Nanobody variants against a DUF11 domain-containing protein

The target is a DUF11 domain-containing protein from Actinomycetes.

Target sequence: MRWMRGLAVWAAVLAAGAAAAPARAAGTAGEATEADLSYHGSAVMRGGRVDIGLTPSNHGPADVSDSTVRLRWSVPLAAGAQRLPAGCARTGRQEVVCRTGALAADGPGERIALRVWLRGRPTEVTMAVDTLWGGGAVDRNRSNDRQQVLVLDTGDAYFF

Starting nanobody (VHH), numbered sequentially along the chain: EVQLVESGGGLVQPGGSLRLSCAASGFNFKNSIMSWVRQAPGKGLEWVATIKTDDSDKDYVDSVKGRFTISRDNAKKSLYLQMNSLRAEDTAVYYCAKLDVGAGAKFSRGQGTLVTVSS

Co-folded model of the target and the binder:
């Protein structure tokens, strides 16, 4: 099992002026399927209950007909039944996923509101929000689709 | 059309074992997140375990961790739950559920299989 050092053939054989391929590769696939997703909202915690409202957005240029957002907490959810809205499901000890619905280019999607119960009554929890599935589009600005917020057991809103 | 068919439930004594199976059809099984959920008499649905598209990426509710093992066979389009050291509180109808990551989140479940843990 050897790496072909034939990559040197690319550098040694081709003249410097024959590098016309980059312009063609950059213009076609990325723009046709590219989206820029982001998530903003707030969370409120009191007595182990967390109320979350978040609004997904798509900065374009491609429309997204549906996508899947993931919410994770630093504390496990309570073992018993959770009363999640349609479009959301528990997928792990500390994890819920939700459908966003359509995310038109340059617009906000529908607000997602959900409530979870954490195990125990923690004084604080970190909530992370990211994209599990971007609807088949390529998101070249992945920092916009990741949020993290520390939520204290105060009943106050904590924004992200 | 999505179909999920659970089997393998039954009556078992405390400390016993059962293996649940779920036969899946009508969707891209290997690209779906699969879960077991259960409903005890008079209670709401409880999440039990999830296995993601990477077979090693598994998680369990704390009350079953160490006793239950979720697994999948993508070639057979089958989901499994090995249940060991069963307790009375494990008595429930168990449902196979899917989340299709490749087509957005779509939550479907089968008709369920009853597990009764009793002397």
């Amino acid at each position: 099992m050897r790496w072909m050092r034939g990559l040197a053939v690319w550098a040694a054989v081709l003249a410097a002026g024959a590098a016309a391929a980059p312009a063609r590769a950059a213009g076609t696939a990325g723009e046709a399927t590219e989206a820029d997703l982001s998530y903003h909202g707030s969370a409120v915690m009191r007595g182990g209950r967390v109320d979350i409202g978040l609004t997904p957005s798509n900065h374009g240029p491609a429309d997204v007909s549906d996508s899947t957002v993931r919410l994770r907490w630093s504390v496990p959810l309570a073992a018993g039944a959770q009363r999640l809205p349609a479009g959301c499901a528990r997928t792990g000890r500390q994890e819920v996923v939700c459908r966003t619905g359509a995310l038109a280019a340059d617009g906000p999607g529908e607000r997602i509101a959900l409530r979870v119960w954490l195990r125990g009554r923690p004084t604080e929890v970190t909530m992370a929000v990211d994209t599990l599935w971007g609807g088949g589009a390529v998101d070249r600005n992945r920092s916009n689709d990741r949020q993290q917020v520390l939520v204290l057991d105060t009943g106050d809103a904590y924004f992200f | 059309e999505v179909q999920l068919v659970e089997s393998g439930g039954g009556l078992v004594q405390p400390g016993g074992s059962l293996r649940l199976s779920c036969a899946a059809s009508g969707f891209n099984f290997k690209n779906s997140i699969m879960s077991w959920v259960r409903q005890a008499p008079g209670k709401g649905l409880e999440w039990v375990a999830t296995i993601k598209t990477d077979d090693s990426d598994k998680d369990y509710v704390d009350s079953v961790k160490g006793r239950f093992t979720i697994s999948r066979d993508n070639a057979k389009k089958s989901l499994y739950l090995q249940m060991n050291s069963l307790r009375a509180e494990d008595t429930a109808v168990y449902y196979c559920a899917k989340l299709d990551v490749g087509a957005g989140a779509k939550f479907s479940r089968g008709q369920g299989t009853l597990v009764t843990v009793s002397s």

All structures and binding effects here are predicted by computation, and none is measured in a laboratory.

The first variant is p.Thr50Asn + p.Gly102Phe, and it is predicted to bind far more loosely than the starting design. Binder Thr50, in CDR2, originally rests against target Thr91 and hydrogen bonds to its backbone, while Gly102, in CDR3, only grazes target Trp133. The variant cannot be placed reliably on the target, so its contacts are unknown and neither mutation can be singled out. The starting design remains the current lead.

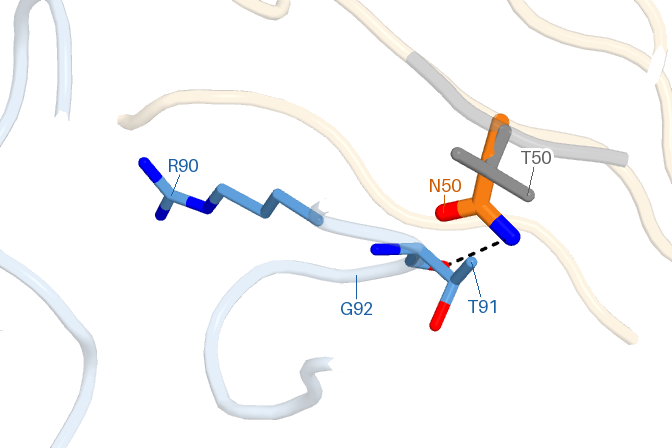
Binder p.Thr50Asn beside target Arg90, Thr91 and Gly92, with the old side chain gray, the new one orange and target residues blue. The close-ups each come from a single predicted structure, whose polar contacts are dashed; the text goes by what most predictions agree on, which may be fewer bonds.

The p.Lys52Gly + p.Leu99Phe + p.Ala103Pro variant looks like a much worse binder than the current lead in the prediction. In the lead, CDR2 Lys52 forms a salt bridge with target Glu95, CDR3 Leu99 sits against target Val97, and CDR3 Ala103 brushes target Trp133. No dependable pose emerges. Glycine cannot supply the salt bridge, which may contribute to the loss.

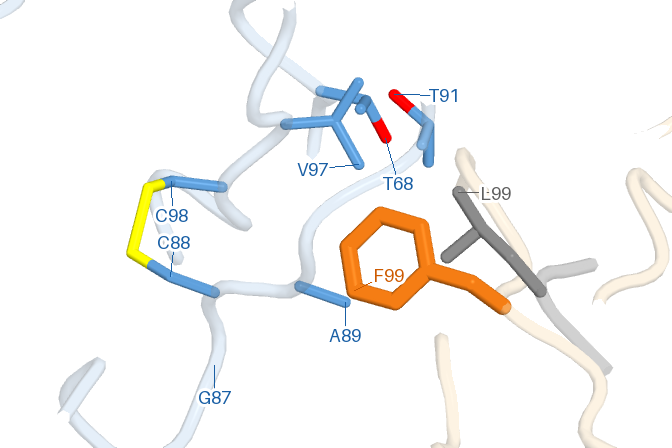
Binder p.Leu99Phe laid onto the earlier pose, near target Ala89, Thr91 and Val97.

For the binder in complex with the target, p.Asp55Pro + p.Gly102Tyr is predicted to enhance affinity. Binder Tyr102 packs against target Trp133, which glycine hardly reached. Its neighbor Val101 leaves that tryptophan and gains a hydrogen bond from its own backbone to target Thr68. CDR2 position 55 has no lasting contact before or after. Pairing two aromatic rings is a plausible source of the gain, though the proline may also matter. Both mutations are carried forward.

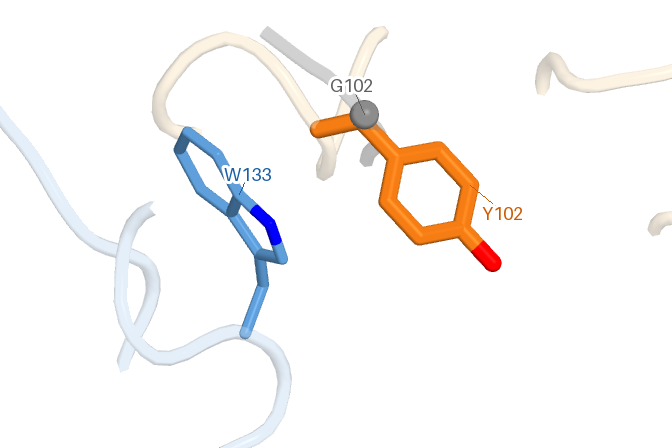
Binder p.Gly102Tyr beside target Trp133.

With p.Thr50Glu + p.Tyr102Trp, the modelled complex seems far more loosely bound than that of the current lead. Binder Thr50 and Tyr102 lie against target Thr91 and Trp133, respectively, and their replacements yield no trustworthy pose. A long, charged glutamate may fit the threonine's site poorly, or the larger ring may be hard to accommodate.

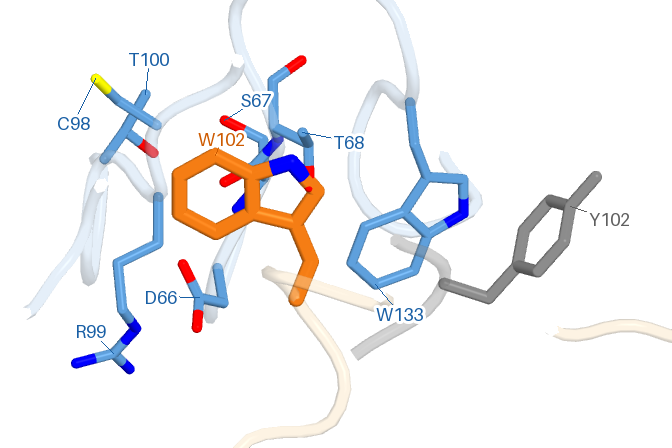
Binder p.Tyr102Trp laid onto the earlier pose, near target Asp66, Thr68, Arg99 and Trp133.

If p.Tyr102Val + p.Gly104Thr is made, binding is expected to be much poorer than the current lead's. Binder Val102 still meets target Trp133. CDR3 Gly104 skims target Asp66, Ser67, Thr68, Arg99 and Trp133, of which threonine brushes only Asp66 and Arg99. Valine offers less surface than an aromatic ring, and threonine may restrict a loop shape that glycine allows.

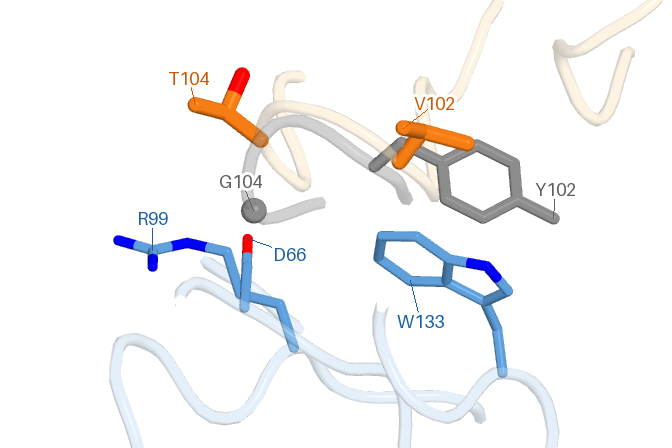
Binder p.Tyr102Val + p.Gly104Thr near target Asp66, Arg99 and Trp133, with the old binder laid onto the new pose.

Next under evaluation is p.Thr50Asp + p.Val101Ile + p.Ala105Lys, a far looser predicted binder than the current lead. In the lead, Thr50 contacts target Thr91, Val101 engages target Thr68 and Leu132, and CDR3 Ala105 lies against target Arg99. The variant's placement is uncertain. Lysine beside that arginine could be repelled, but the other two mutations also alter contacting residues.

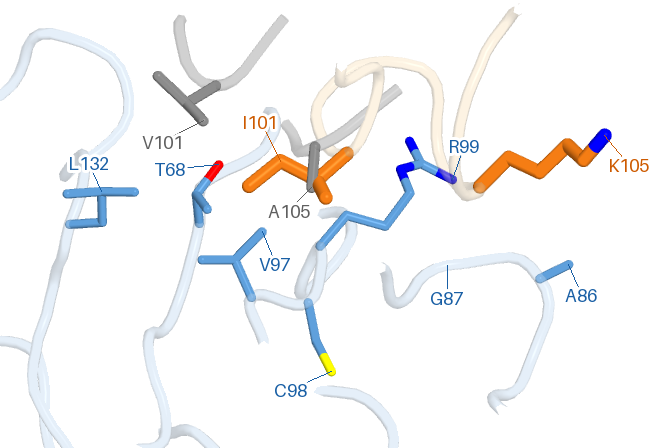
Binder p.Val101Ile + p.Ala105Lys laid onto the earlier pose, near target Thr68, Arg99 and Leu132.

The p.Val101Ile + p.Ala103Pro variant looks, as modelled, like a worse binder than the current lead. Both new residues settle against target Trp133, which binder Ala103 only brushed. Binder position 101, however, loses its backbone hydrogen bond to target Thr68 and its contact with target Leu132. Extra packing on the tryptophan apparently does not repay those losses.

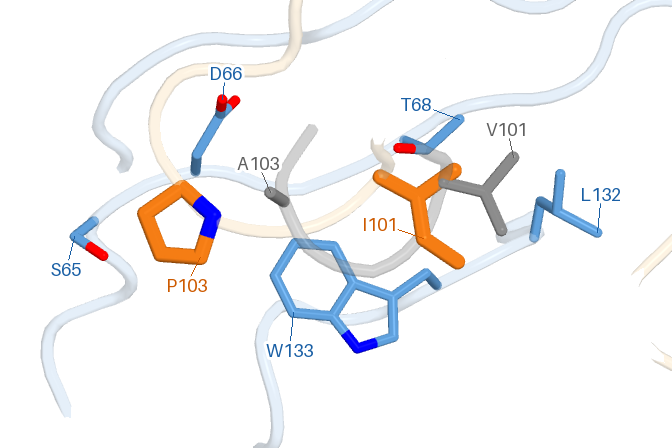
Binder p.Val101Ile + p.Ala103Pro near target Thr68, Leu132 and Trp133.

For the complex, p.Ser35Lys + p.Tyr102Ser + p.Gly104Ile is computed to reduce affinity sharply from the current lead. CDR1 Ser35 has no persistent contact in the lead, and the variant has no reliable pose to compare. Serine at binder position 102 removes the ring that meets target Trp133, while isoleucine adds bulk where Gly104 passes close to the target. Either could hurt, as could the new charge.

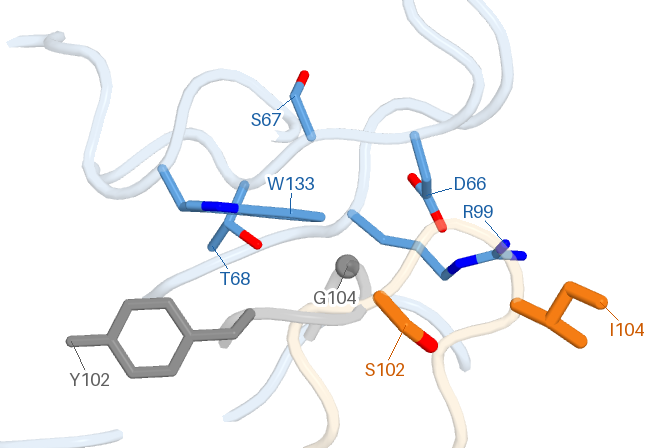
Binder p.Tyr102Ser + p.Gly104Ile laid onto the earlier pose, near target Asp66, Arg99 and Trp133.

With p.Ser35Leu + p.Lys52Glu + p.Ala103Val, the predicted complex seems much looser than the current lead's. Binder Leu35 reaches target Thr91 and binder Val103 grazes target Trp133, but the salt bridge from position 52 to target Glu95 disappears. The binder shifts: its Thr50 trades packing on target Thr91 for a hydrogen bond, its Asp59 leaves target Gly92, and its Val101 loses the bond to target Thr68. Reversing the charge near a target glutamate is a plausible cause.

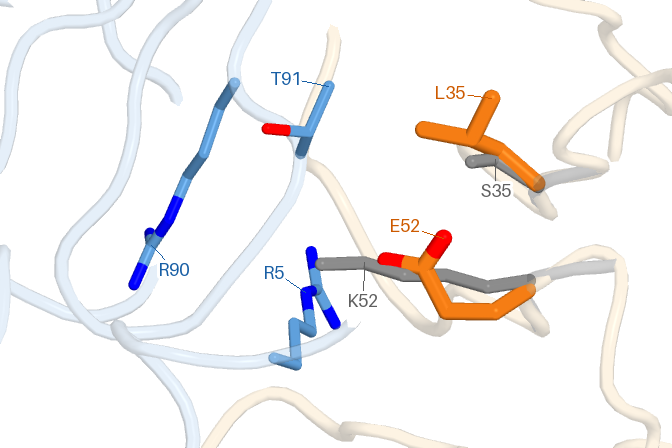
Binder p.Ser35Leu + p.Lys52Glu near target Arg5, Arg90 and Thr91, with the old binder laid onto the new pose.

If p.Asp59Arg + p.Ala105Lys is made, predicted binding is far poorer than the current lead's. CDR2 Asp59 lies against target Gly92 and Arg93 and hydrogen bonds to the latter's backbone, while binder Ala105 meets target Arg99. No convincing pose is found for the variant. Each mutation brings positive charge toward a target arginine, suggesting repulsion.

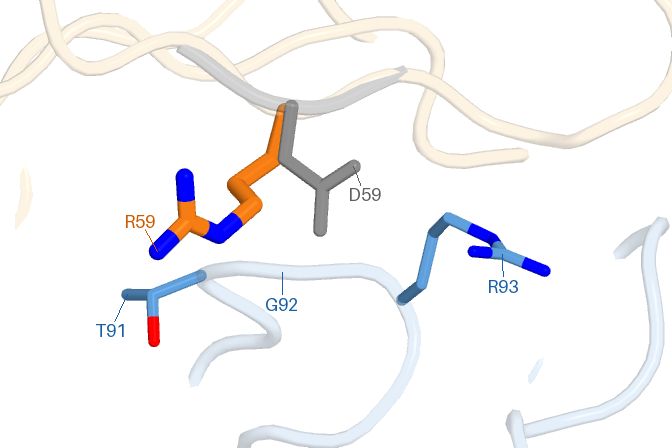
Binder p.Asp59Arg laid onto the earlier pose, beside target Thr91, Gly92 and Arg93.

The next variant is p.Leu99Ile + p.Ala105Leu + p.Phe107Val, and it is predicted to bind more tightly than the current lead. Where alanine met only target Arg99, binder Leu105 also covers target Gly87, Cys88, Val97 and Cys98. Binder position 99 moves from target Val97 to Thr91, and CDR3 Val107 only grazes target Ala89, against which phenylalanine packed. Binder Thr50 gains a hydrogen bond to the backbone of target Thr91. Leucine's wider nonpolar coverage probably helps, although its share is not isolated. All three mutations join the lead.

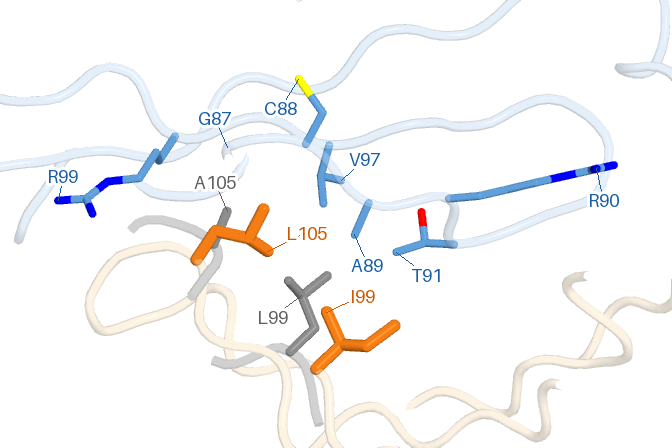
Binder p.Leu99Ile + p.Ala105Leu near target Gly87, Cys88, Thr91, Val97 and Arg99.

The p.Asp59Tyr + p.Val101Ser variant looks like a far weaker binder than the current lead in the computation. In the lead, Asp59 fits against target Gly92 and Arg93, and Val101 against target Thr68 and Leu132. The new contacts cannot be established. Tyrosine may be too bulky for the first site, and serine too small and polar for the second.

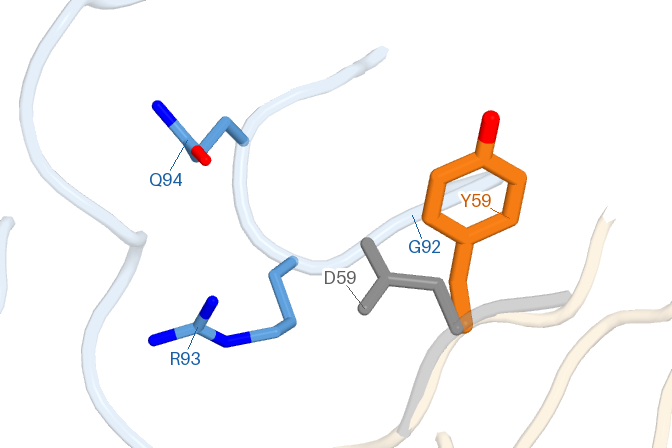
Binder p.Asp59Tyr laid onto the earlier pose, beside target Gly92, Arg93 and Gln94.

Relative to the current lead, p.Ile99Val + p.Ala103Arg + p.Leu105Tyr greatly reduces predicted affinity. The shorter binder Val99 loses target Thr91, and binder Arg103, like alanine, only brushes target Trp133. Binder Tyr105 gains target Ala89 and a backbone hydrogen bond to target Thr68, but gives up target Cys98 and Arg99. The binder moves, separating its Lys52 from the like-charged target Arg70. The lost packing may outweigh these gains.

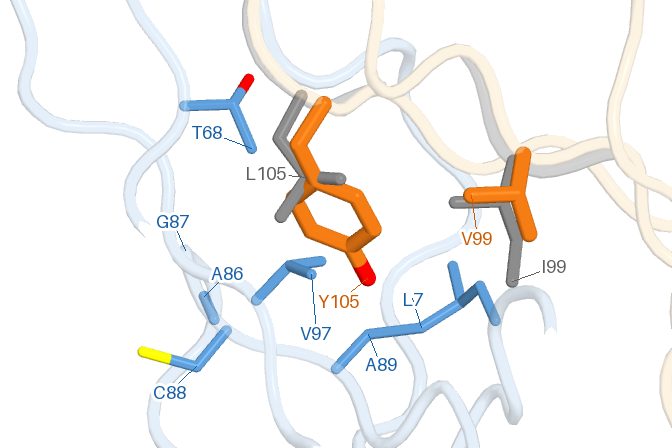
Binder p.Ile99Val + p.Leu105Tyr near target Thr68, Cys88, Ala89 and Val97, with the old binder laid onto the new pose.

With p.Val101Ser + p.Gly104His, the modelled complex seems much more loosely bound than the current lead's. Binder Ser101 loses target Thr68 and only skims target Leu132 and Trp133, while binder His104 keeps just a faint contact with target Asp66. The pose changes, detaching framework Glu46 from target Gly80 and breaking the hydrogen bond between binder Thr50 and target Thr91. This suggests that the fit of CDR3 helps seat the rest of the nanobody.

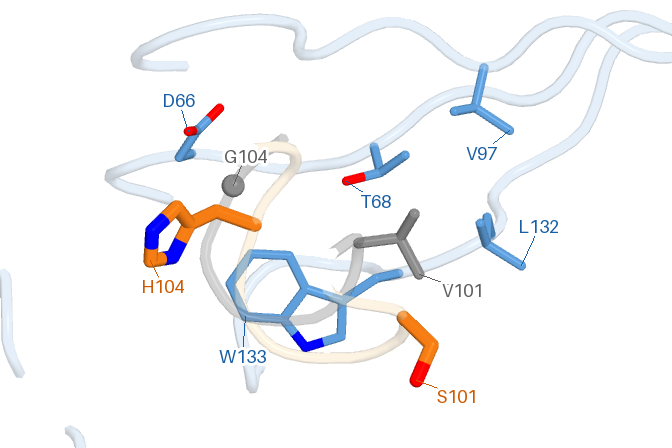
Binder p.Val101Ser + p.Gly104His near target Asp66, Thr68, Leu132 and Trp133.

If p.Val101Tyr + p.Ala103Val + p.Gly104Tyr is made, binding is expected to fall far below the current lead's. The lead's Val101 nestles against target Thr68 and Leu132, while its Ala103 and Gly104 touch the target only lightly. All three residues grow, so crowding is possible, but there is no credible pose to confirm it.

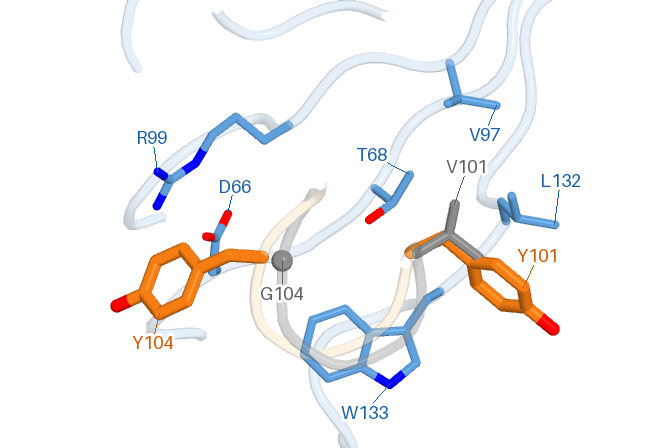
Binder p.Val101Tyr + p.Gly104Tyr laid onto the earlier pose, near target Asp66, Thr68, Leu132 and Trp133.

Evaluated next is p.Thr50His + p.Leu105Met, computed to be a much looser binder than the current lead. It replaces binder Thr50, bonded to target Thr91, and binder Leu105, spread over the target patch around Cys88 and Val97. Its binding geometry is unresolved. Histidine may crowd the first site, or flexible methionine may fill the second less well.

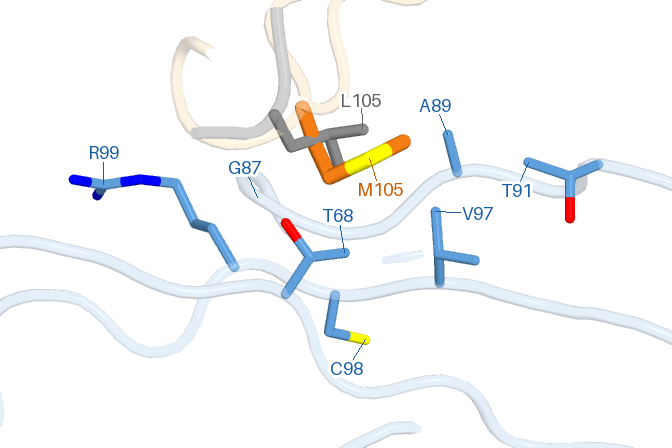
Binder p.Leu105Met near target Gly87, Val97, Cys98 and Arg99.

The p.Asp100Arg + p.Ala103Gly variant looks like a better binder than the current lead in the prediction. CDR3 position 100 makes no stable target contact with either side chain, and binder Gly103 grazes target Trp133 as alanine did, so these contacts do not explain the gain. The backbone of binder Leu105 does acquire a hydrogen bond to target Arg99, perhaps through an adjustment of the loop. Both mutations are kept.

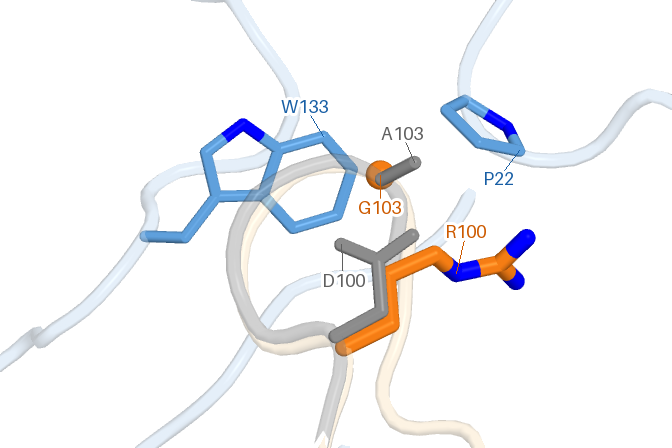
Binder p.Asp100Arg + p.Ala103Gly with target Pro22 and Trp133, the old binder laid onto the new pose.

For the binder in complex with the target, p.Ser32Val + p.Thr53Gln is predicted to be about affinity-neutral. Neither CDR1 position 32 nor CDR2 position 53 holds a target contact before or after, which fits the lack of effect, although framework Trp47 stops packing against target Thr91. The current lead is unchanged.

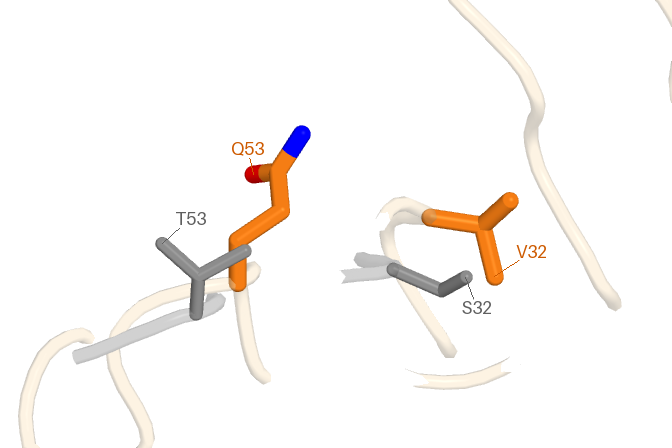
Binder p.Ser32Val + p.Thr53Gln, with no target residue close enough to draw.

The best design overall is p.Asp55Pro + p.Leu99Ile + p.Asp100Arg + p.Gly102Tyr + p.Ala103Gly + p.Ala105Leu + p.Phe107Val. It is predicted to bind far better than the starting design, with a confidently modelled interface.

Final sequence: EVQLVESGGGLVQPGGSLRLSCAASGFNFKNSIMSWVRQAPGKGLEWVATIKTDPSDKDYVDSVKGRFTISRDNAKKSLYLQMNSLRAEDTAVYYCAKIRVYGGLKVSRGQGTLVTVSS

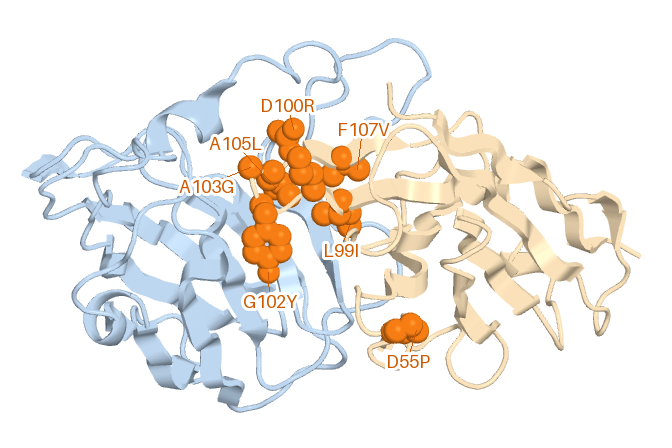
The whole final complex, with the target pale blue, the binder pale orange and side chains that differ from the start as orange spheres.

Against this target, the predictions favor a CDR3 that combines branched nonpolar side chains with a well-placed aromatic ring. Binder Ile99 meets target Thr91, Val101 fits target Thr68 and Leu132, Tyr102 lies against target Trp133, and Leu105 covers target Cys88 and Val97 through Arg99. Backbone hydrogen bonds from binder positions 101 and 105 accompany this packing, and glycine suits positions 103 and 104.

Elsewhere, the predictions favor keeping the small hydroxyl-bearing binder Thr50 at target Thr91, positive Lys52 at target Glu95, and short, acidic Asp59 at target Gly92 and Arg93. The framework, never mutated here, also carries part of the interface: its Val37 and Leu45 meet target Trp10, Glu46 and Val61 meet target Gly80 and Ala79, Trp47 spans target Arg90 through Arg93, and Asp62 forms salt bridges with target Arg93 and Arg119.

The predictions disfavor replacing binder Thr50, Lys52, Asp59, Val101 or Tyr102, enlarging Gly104, and putting positive charge at binder positions 59 or 105, next to target arginines. Because every variant combines mutations, these preferences for individual positions remain inferences.